Side-chain replacements in a minibinder for S-adenosylmethionine decarboxylase

The target is a bacterial S-adenosylmethionine decarboxylase.

Target sequence: MNTTPLTDIAPDIFRKRLLLEGYFSVEVSAETLLKYFSHITTELGLRTYGDPIVHETRGAGKNVNEGFDGFVPLIDSGIYISVWVNPKFLSTIIYTCGEFDSETAVNAVKDFFQISEFQAAIF

Starting binder sequence: SERLSKEEKARRLVELFKIFLELKERMAAVEGGEEIQRELRRLFILSLAANTPEELDRFARQMLEAAQ

Co-folded model of the target and the binder:
Amino acid sequence: MNTTPLTDIAPDIFRKRLLLEGYFSVEVSAETLLKYFSHITTELGLRTYGDPIVHETRGAGKNVNEGFDGFVPLIDSGIYISVWVNPKFLSTIIYTCGEFDSETAVNAVKDFFQISEFQAAIF
Amino acid sequence: SERLSKEEKARRLVELFKIFLELKERMAAVEGGEEIQRELRRLFILSLAANTPEELDRFARQMLEAAQ
Repeated sequence: MNTTPLTDIAPDIFRKRLLLEGYFSVEVSAETLLKYFSHITTELGLRTYGDPIVHETRGAGKNVNEGFDGFVPLIDSGIYISVWVNPKFLSTIIYTCGEFDSETAVNAVKDFFQISEFQAAIF
Repeated sequence: SERLSKEEKARRLVELFKIFLELKERMAAVEGGEEIQRELRRLFILSLAANTPEELDRFARQMLEAAQ
């Protein structure tokens, strides 16, 4: 497995990214993800630039493929989420060109999905 | 000439996400498709940092090629 450390090759351009992934215990539907986008953008003071899109994947015969993908455009950025419904695992990235409080973001995602085991990275 | 406005980038990212969804759905039925789905997801996440139409077009082409 390769790791690639990030170096900031454009320090004059602000960007902040939070990746969080973990195991959730709530029921997830398309409506849940629409509410997530509304909740997280409100909690972080982020403005959306367009409606969120949520798509359910029915698996086509493979349980591991069942889940959701969601995206909401922010100004010059976006929030993406992928959900695997059978193992109850999610991965979300909040990518902004503006500042947000990292601890607030981590707690908001964890509380919204009732996440137990997780990892988070800021970069 | 090169940088997308914020409005144009948002619209193009939505279009790219729809391409990602279509290709991901196709790959769900393909043997070995899980690896391709991971690559498609990686490409979409990387595209969030794009600043020019050419960069976004390149990500779209890479997604199409990955799903061949």

All structures and outcomes described here come from computation, and no affinity has been measured.

1. The first mutant changes binder Phe17 to Tyr and Arg41 to Leu. Phe17, in helix 1, lies against target Ile53, Asp69, Gly70, Phe71 and Tyr80; Arg41, in helix 2, hydrogen-bonds to target Tyr80 and Ser82 and touches Trp84. Predicted affinity falls, so the starting design remains the running best. Tyr17 adds hydrogen bonds to the target backbone at Asp69 and Gly70, whereas Leu41 retains only packing against Tyr80. Losing the arginine's polar contacts may outweigh any gain, although the replacements are not tested separately.

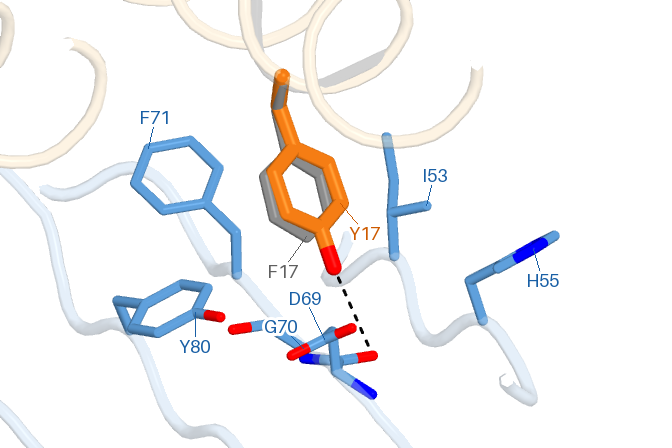
Phe17 to Tyr, with the old side chain gray, the new one orange, and target Ile53, His55, Asp69, Gly70, Phe71 and Tyr80 blue. Each close-up shows one of several predicted models, with close polar atoms joined by dashes; only those that persist from model to model count as bonds in the text.

2. Two replacements are made in binder helix 2, Phe44 to His and Ala49 to Arg. Phe44 rests on target Phe71 and Tyr80, and Ala49 on target Tyr95. Predicted affinity falls sharply, and neither is kept. The mutant cannot be placed reliably on the target. Polar or charged groups plausibly suit this aromatic surface poorly.

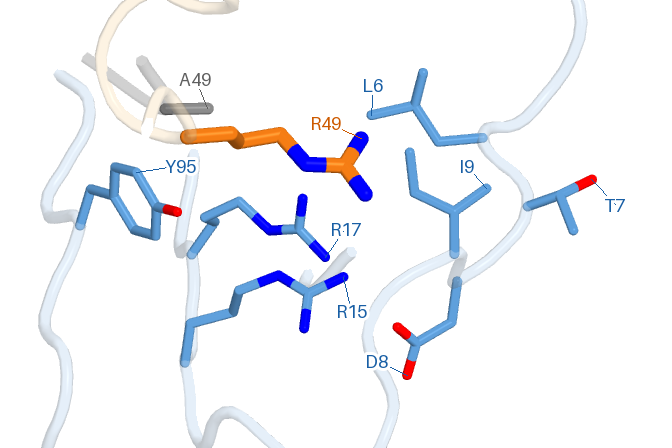
Ala49 to Arg, with nearby target residues including Arg15, Arg17 and Tyr95.

3. This mutant combines Ile19 to Leu in binder helix 1 with Leu56 to Met in helix 3. Neither original residue makes a lasting contact with the target. A large rise in predicted affinity makes this the running best. The new side chains also lack steady contacts, so direct interactions do not explain the gain; the helices may simply fit together better.

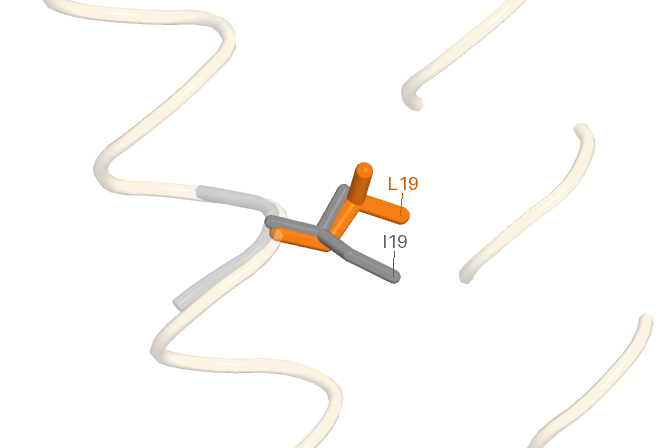
Ile19 to Leu, with no target residue near enough to be drawn.

4. Val14 to Thr alters a helix 1 residue that sits against target Pro73. Predicted affinity is essentially unchanged, and valine stays. Threonine only grazes target Ile53, Phe71 and Pro73. Its similar branched shape may be why the added hydroxyl is tolerated.

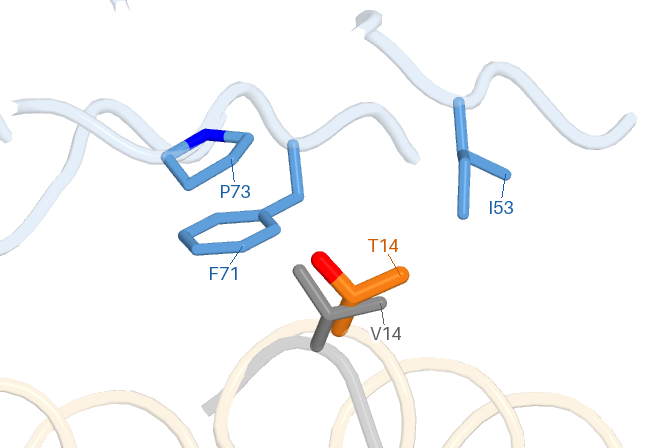
Val14 to Thr beside target Ile53, Phe71 and Pro73.

5. Binder Phe17 to Trp is paired with Leu48 to Phe. Phe17 covers the target patch around Gly70 and Phe71, while Leu48, in helix 2, contacts target Phe71 and Tyr95. Predicted affinity falls steeply, and the pair is dropped. No dependable bound arrangement emerges. One or both larger side chains may crowd the region around target Phe71.

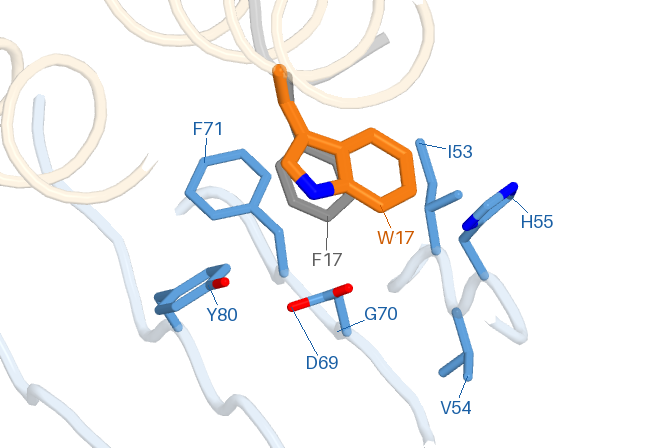
Phe17 to Trp among target residues including Ile53, Asp69, Gly70, Phe71 and Tyr80.

6. Arg3 to Asn changes a loop residue near the binder's amino terminus that only brushes target Ile13. The result is a fall in predicted affinity, so arginine is retained. Asn3 has no persistent target contact. So faint a lost contact hardly explains the result, and the missing positive charge may matter instead.

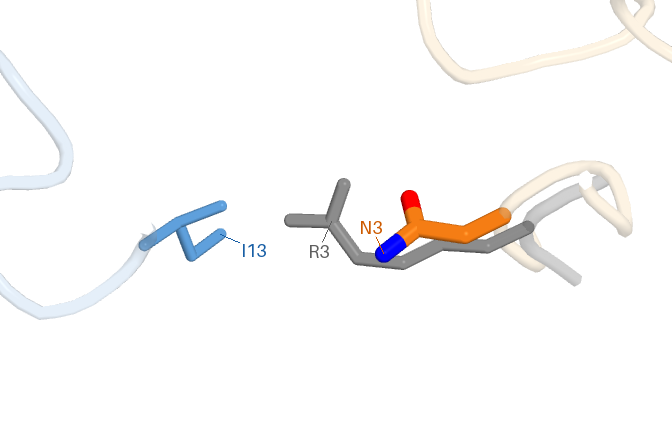
Arg3 to Asn near target Ile13.

7. Helix 1 receives Glu7 to Phe and Leu21 to Tyr. Glu7 lies against target Tyr49, and Leu21 against target His55 and Asp69. Predicted affinity falls far below that of the running best. Phe7 scarcely reaches Tyr49, and Tyr21 keeps the His55 contact but not the one with Asp69. The rings seem to fit less well than the more flexible originals, though either could be responsible.

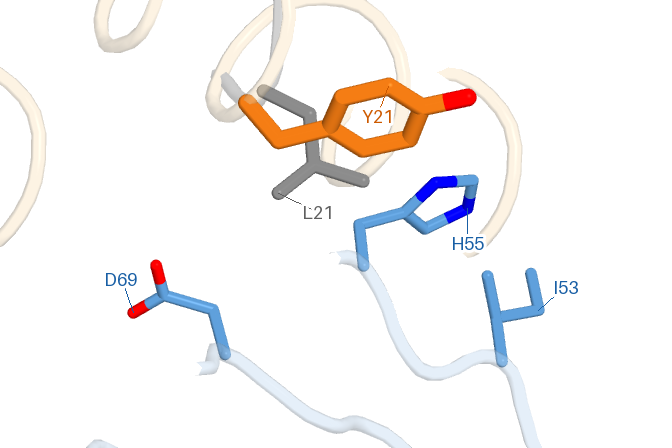
Leu21 to Tyr with target Ile53, His55 and Asp69.

8. Ala49 to Gly removes a methyl group in helix 2 that rests on target Tyr95. Predicted affinity rises, and the glycine joins the running best. Gly49 hardly meets Tyr95, but binder Glu25 gains packing against target His55, and binder Arg41 forms a salt bridge with target Asp69. Less bulk here may let the binder settle more favorably, despite glycine's usual cost to a helix.

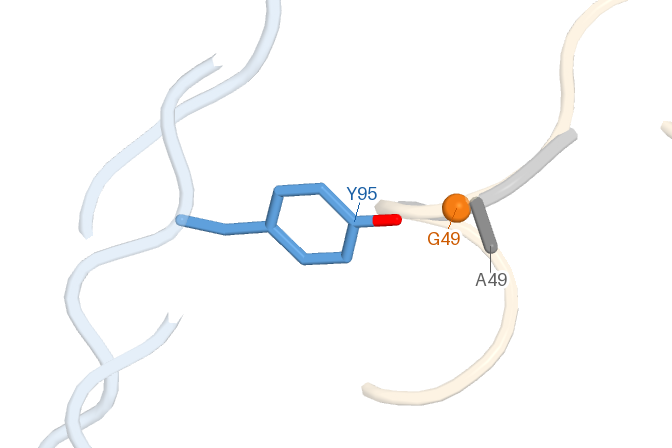
Ala49 to Gly beside target Tyr95.

9. The replacements Gln37 to Gly and Arg41 to Phe both lie in helix 2. Gln37 skims target Asn65, while Arg41 pairs with target Asp69, hydrogen-bonds to Tyr80 and Ser82, and leans on Trp84. There is a large fall in predicted affinity, and both are discarded. Gly37 makes no steady contact, and Phe41 touches only Tyr80. As with leucine earlier, a nonpolar residue at 41 cannot supply the arginine's polar network, a likely cost; glycine may also loosen the helix.

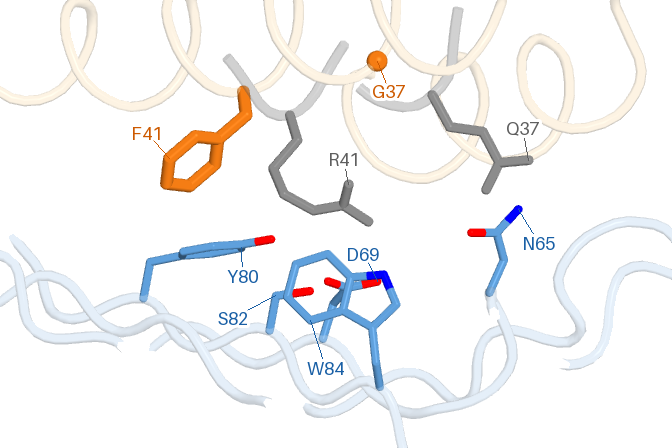
Arg41 to Phe and Gln37 to Gly, with target Asn65, Asp69, Tyr80, Ser82 and Trp84.

10. Binder Phe17 to Met comes with Leu48 to Asn. Both original residues contact target Phe71; Leu48 also touches target Tyr95 and makes a backbone hydrogen bond to Ser77. Predicted affinity falls markedly, leaving the running best as it is. The mutant's position on the target is uncertain. Losing a flat ring, putting an amide against aromatic residues, or both could weaken the hydrophobic center.

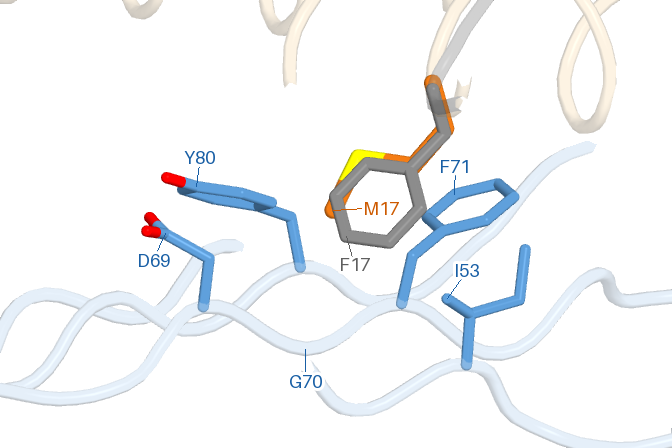
Phe17 to Met with target Ile53, Asp69, Gly70, Phe71 and Tyr80.

11. The next mutant carries Lys6 to Ile and Gly49 to Leu. Lys6, early in helix 1, lies along target Ile75 and Asp76, and Gly49 is just within reach of target Tyr95. Predicted affinity falls heavily, and neither is adopted. Ile6 keeps the same partners and Leu49 packs against Tyr95, but binder Leu13 loses target Ser77. A penalty for bulk at 49 would agree with mutant 8, though removing the lysine's charge may contribute.

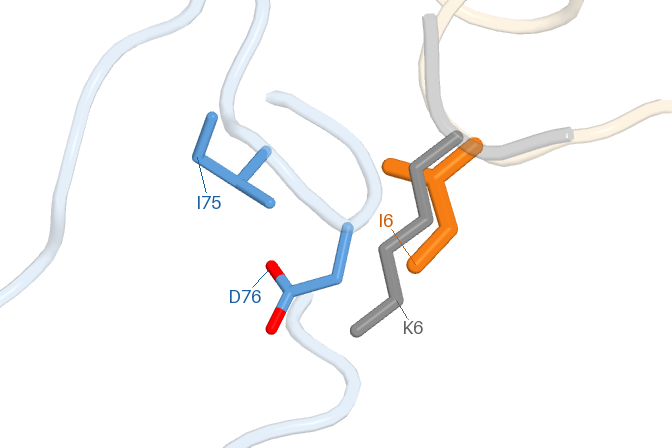
Lys6 to Ile next to target Ile75 and Asp76.

12. Ala29 to Val, at the end of helix 1, accompanies Glu35 to Ala in helix 2. Ala29 lightly touches target Ala60, and Glu35 has no regular target partner. Predicted affinity rises, and both enter the running best. Contacts at these positions stay as they were, but binder Val14 now meets target Ile53, and binder Phe20 meets target Tyr80. The benefit appears indirect and cannot be assigned to either replacement alone.

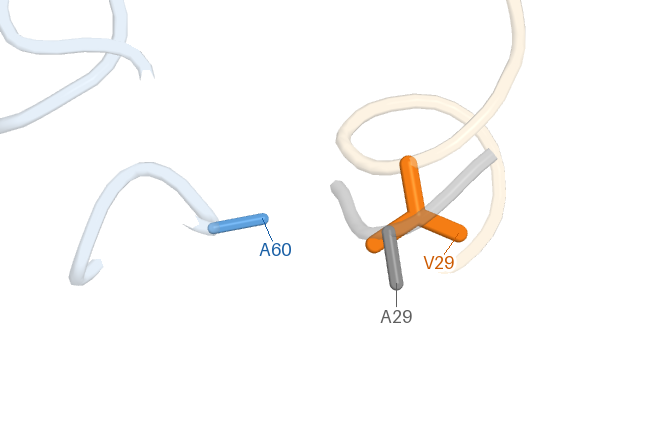
Ala29 to Val near target Ala60.

13. Lys24 to His changes a helix 1 residue that hydrogen-bonds to target Thr57 and forms a salt bridge with target Asp69. This single replacement brings a steep fall in predicted affinity, and lysine stays. The model finds no convincing placement for the mutant. Histidine, shorter and mostly uncharged, probably cannot reproduce the lysine's interactions.

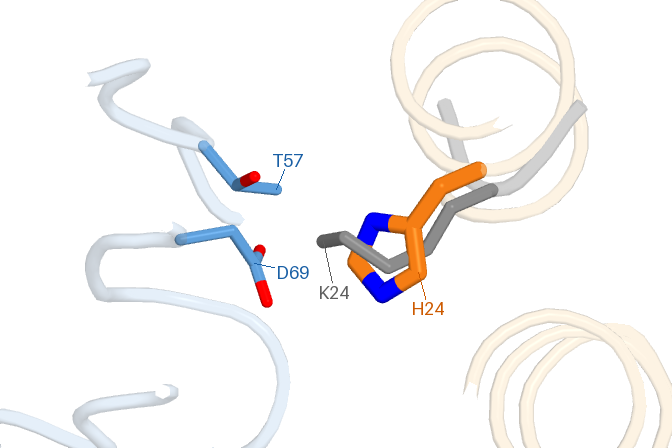
Lys24 to His with target Thr57 and Asp69.

14. Lys9 to Tyr affects a helix 1 residue in only glancing contact with target Asp76 and Ser77. Predicted affinity falls sharply, and the running best stands. Tyr9 packs against Asp76, but binder Ile45 loses target Ile93, and binder Leu48 loses its backbone hydrogen bond to Ser77. The ring may shift the binder, and it removes a positive charge near an acidic residue.

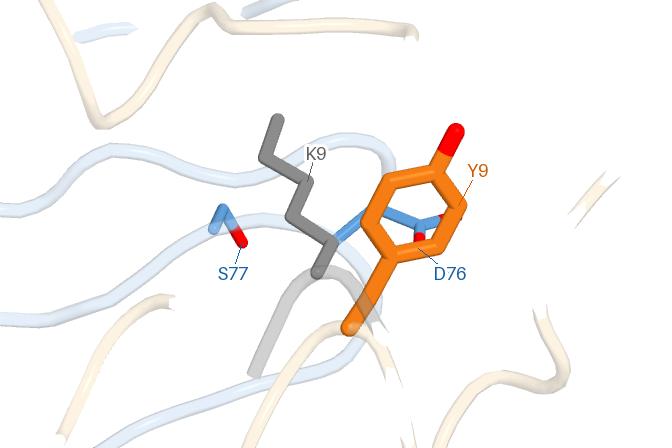
Lys9 to Tyr beside target Asp76 and Ser77.

15. Lys9 to His is combined with Phe20 to Arg in helix 1. Lys9 grazes target Asp76 and Ser77, and Phe20 rests on target Asp69 and Tyr80. Predicted affinity falls by a wide margin, and the pair is set aside. His9 packs against Asp76. Arg20 gains a salt bridge to Asp69 and a hydrogen bond to Tyr80, while binder Arg41 loses its own bond to Tyr80. The arginines may compete, although mutant 14 suggests that a ring at 9 could be costly by itself.

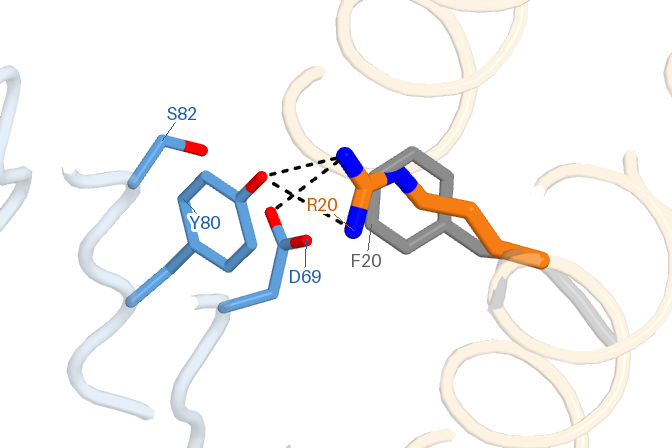
Phe20 to Arg with target Asp69, Tyr80 and Ser82.

16. Asn51 to His lies in the loop after helix 2, where the asparagine has no stable target contact. Predicted affinity holds about level, so the replacement is not carried forward. His51 reaches target Ile13, while binder Val14 loses target Ile53. These changes may offset each other, or both may matter little.

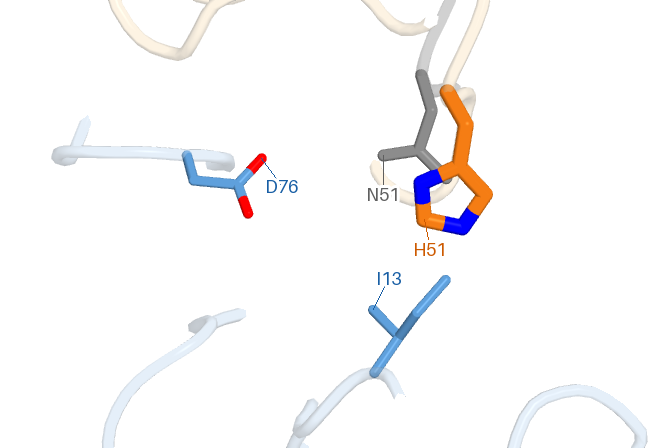
Asn51 to His near target Ile13 and Asp76.

17. Binder Phe17 to Leu is made together with Gly49 to Asn. Phe17 spans target Ile53, Asp69, Gly70, Phe71 and Tyr80, and Gly49 just brushes target Tyr95. Predicted affinity falls greatly, and neither is kept. No trustworthy complex is obtained. Leucine may cover the patch less fully than a ring, and asparagine may crowd Tyr95.

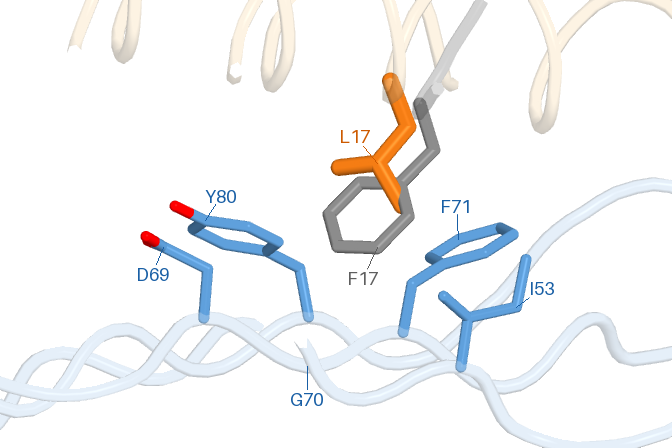
Phe17 to Leu with target Ile53, Asp69, Gly70, Phe71 and Tyr80.

The best design overall is mutant 12, which carries Ile19 to Leu, Ala29 to Val, Glu35 to Ala, Ala49 to Gly and Leu56 to Met. Its predicted affinity is far above that of the starting design, and its interface is modelled with confidence.

Final binder sequence: SERLSKEEKARRLVELFKLFLELKERMAVVEGGEAIQRELRRLFILSLGANTPEEMDRFARQMLEAAQ

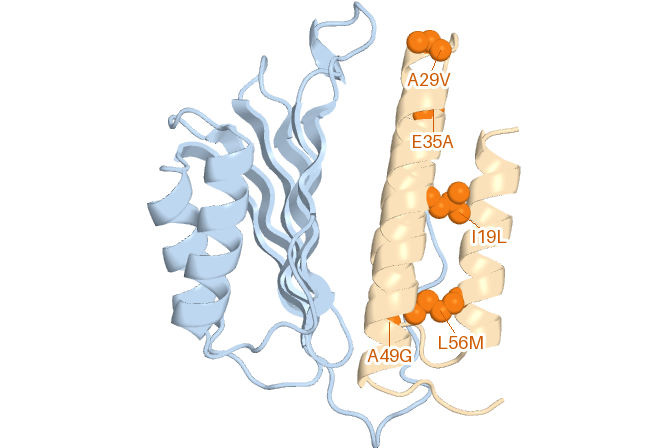
The final complex, with the target pale blue, the binder pale orange, and side chains that differ from the start as orange spheres.

For this target, the predictions favor a hydrophobic face built from two helices. Binder Leu13, Phe17, Phe20, Phe44, Ile45 and Leu48 together cover target Phe71, Tyr80 and their neighbors, with Lys6, Ala10, Val14 and Leu21 extending the contact along helix 1. Every mutant that alters Phe17, Phe20, Phe44 or Leu48 fares worse, although each carries a second replacement.

Beside this face, the predictions favor long, positively charged side chains: Lys24 for target Thr57 and Asp69, and Arg41 for target Tyr80, Ser82 and Trp84. The evidence is most direct for Lys24, and single replacements also support keeping binder Arg3 and Lys9. Acidic residues complete the modelled interface, with Glu25 bonding to target His55 and Thr57, and Glu34 pairing with target Lys62.

Glycine does best among the residues tried at binder position 49, and the other gains come from positions with little or no target contact. The predictions therefore favor refining the edges and framework of the binder while avoiding larger rings or polar groups in its hydrophobic center, bulk at position 49, and loss of the positive charges facing target Asp69 and Asp76.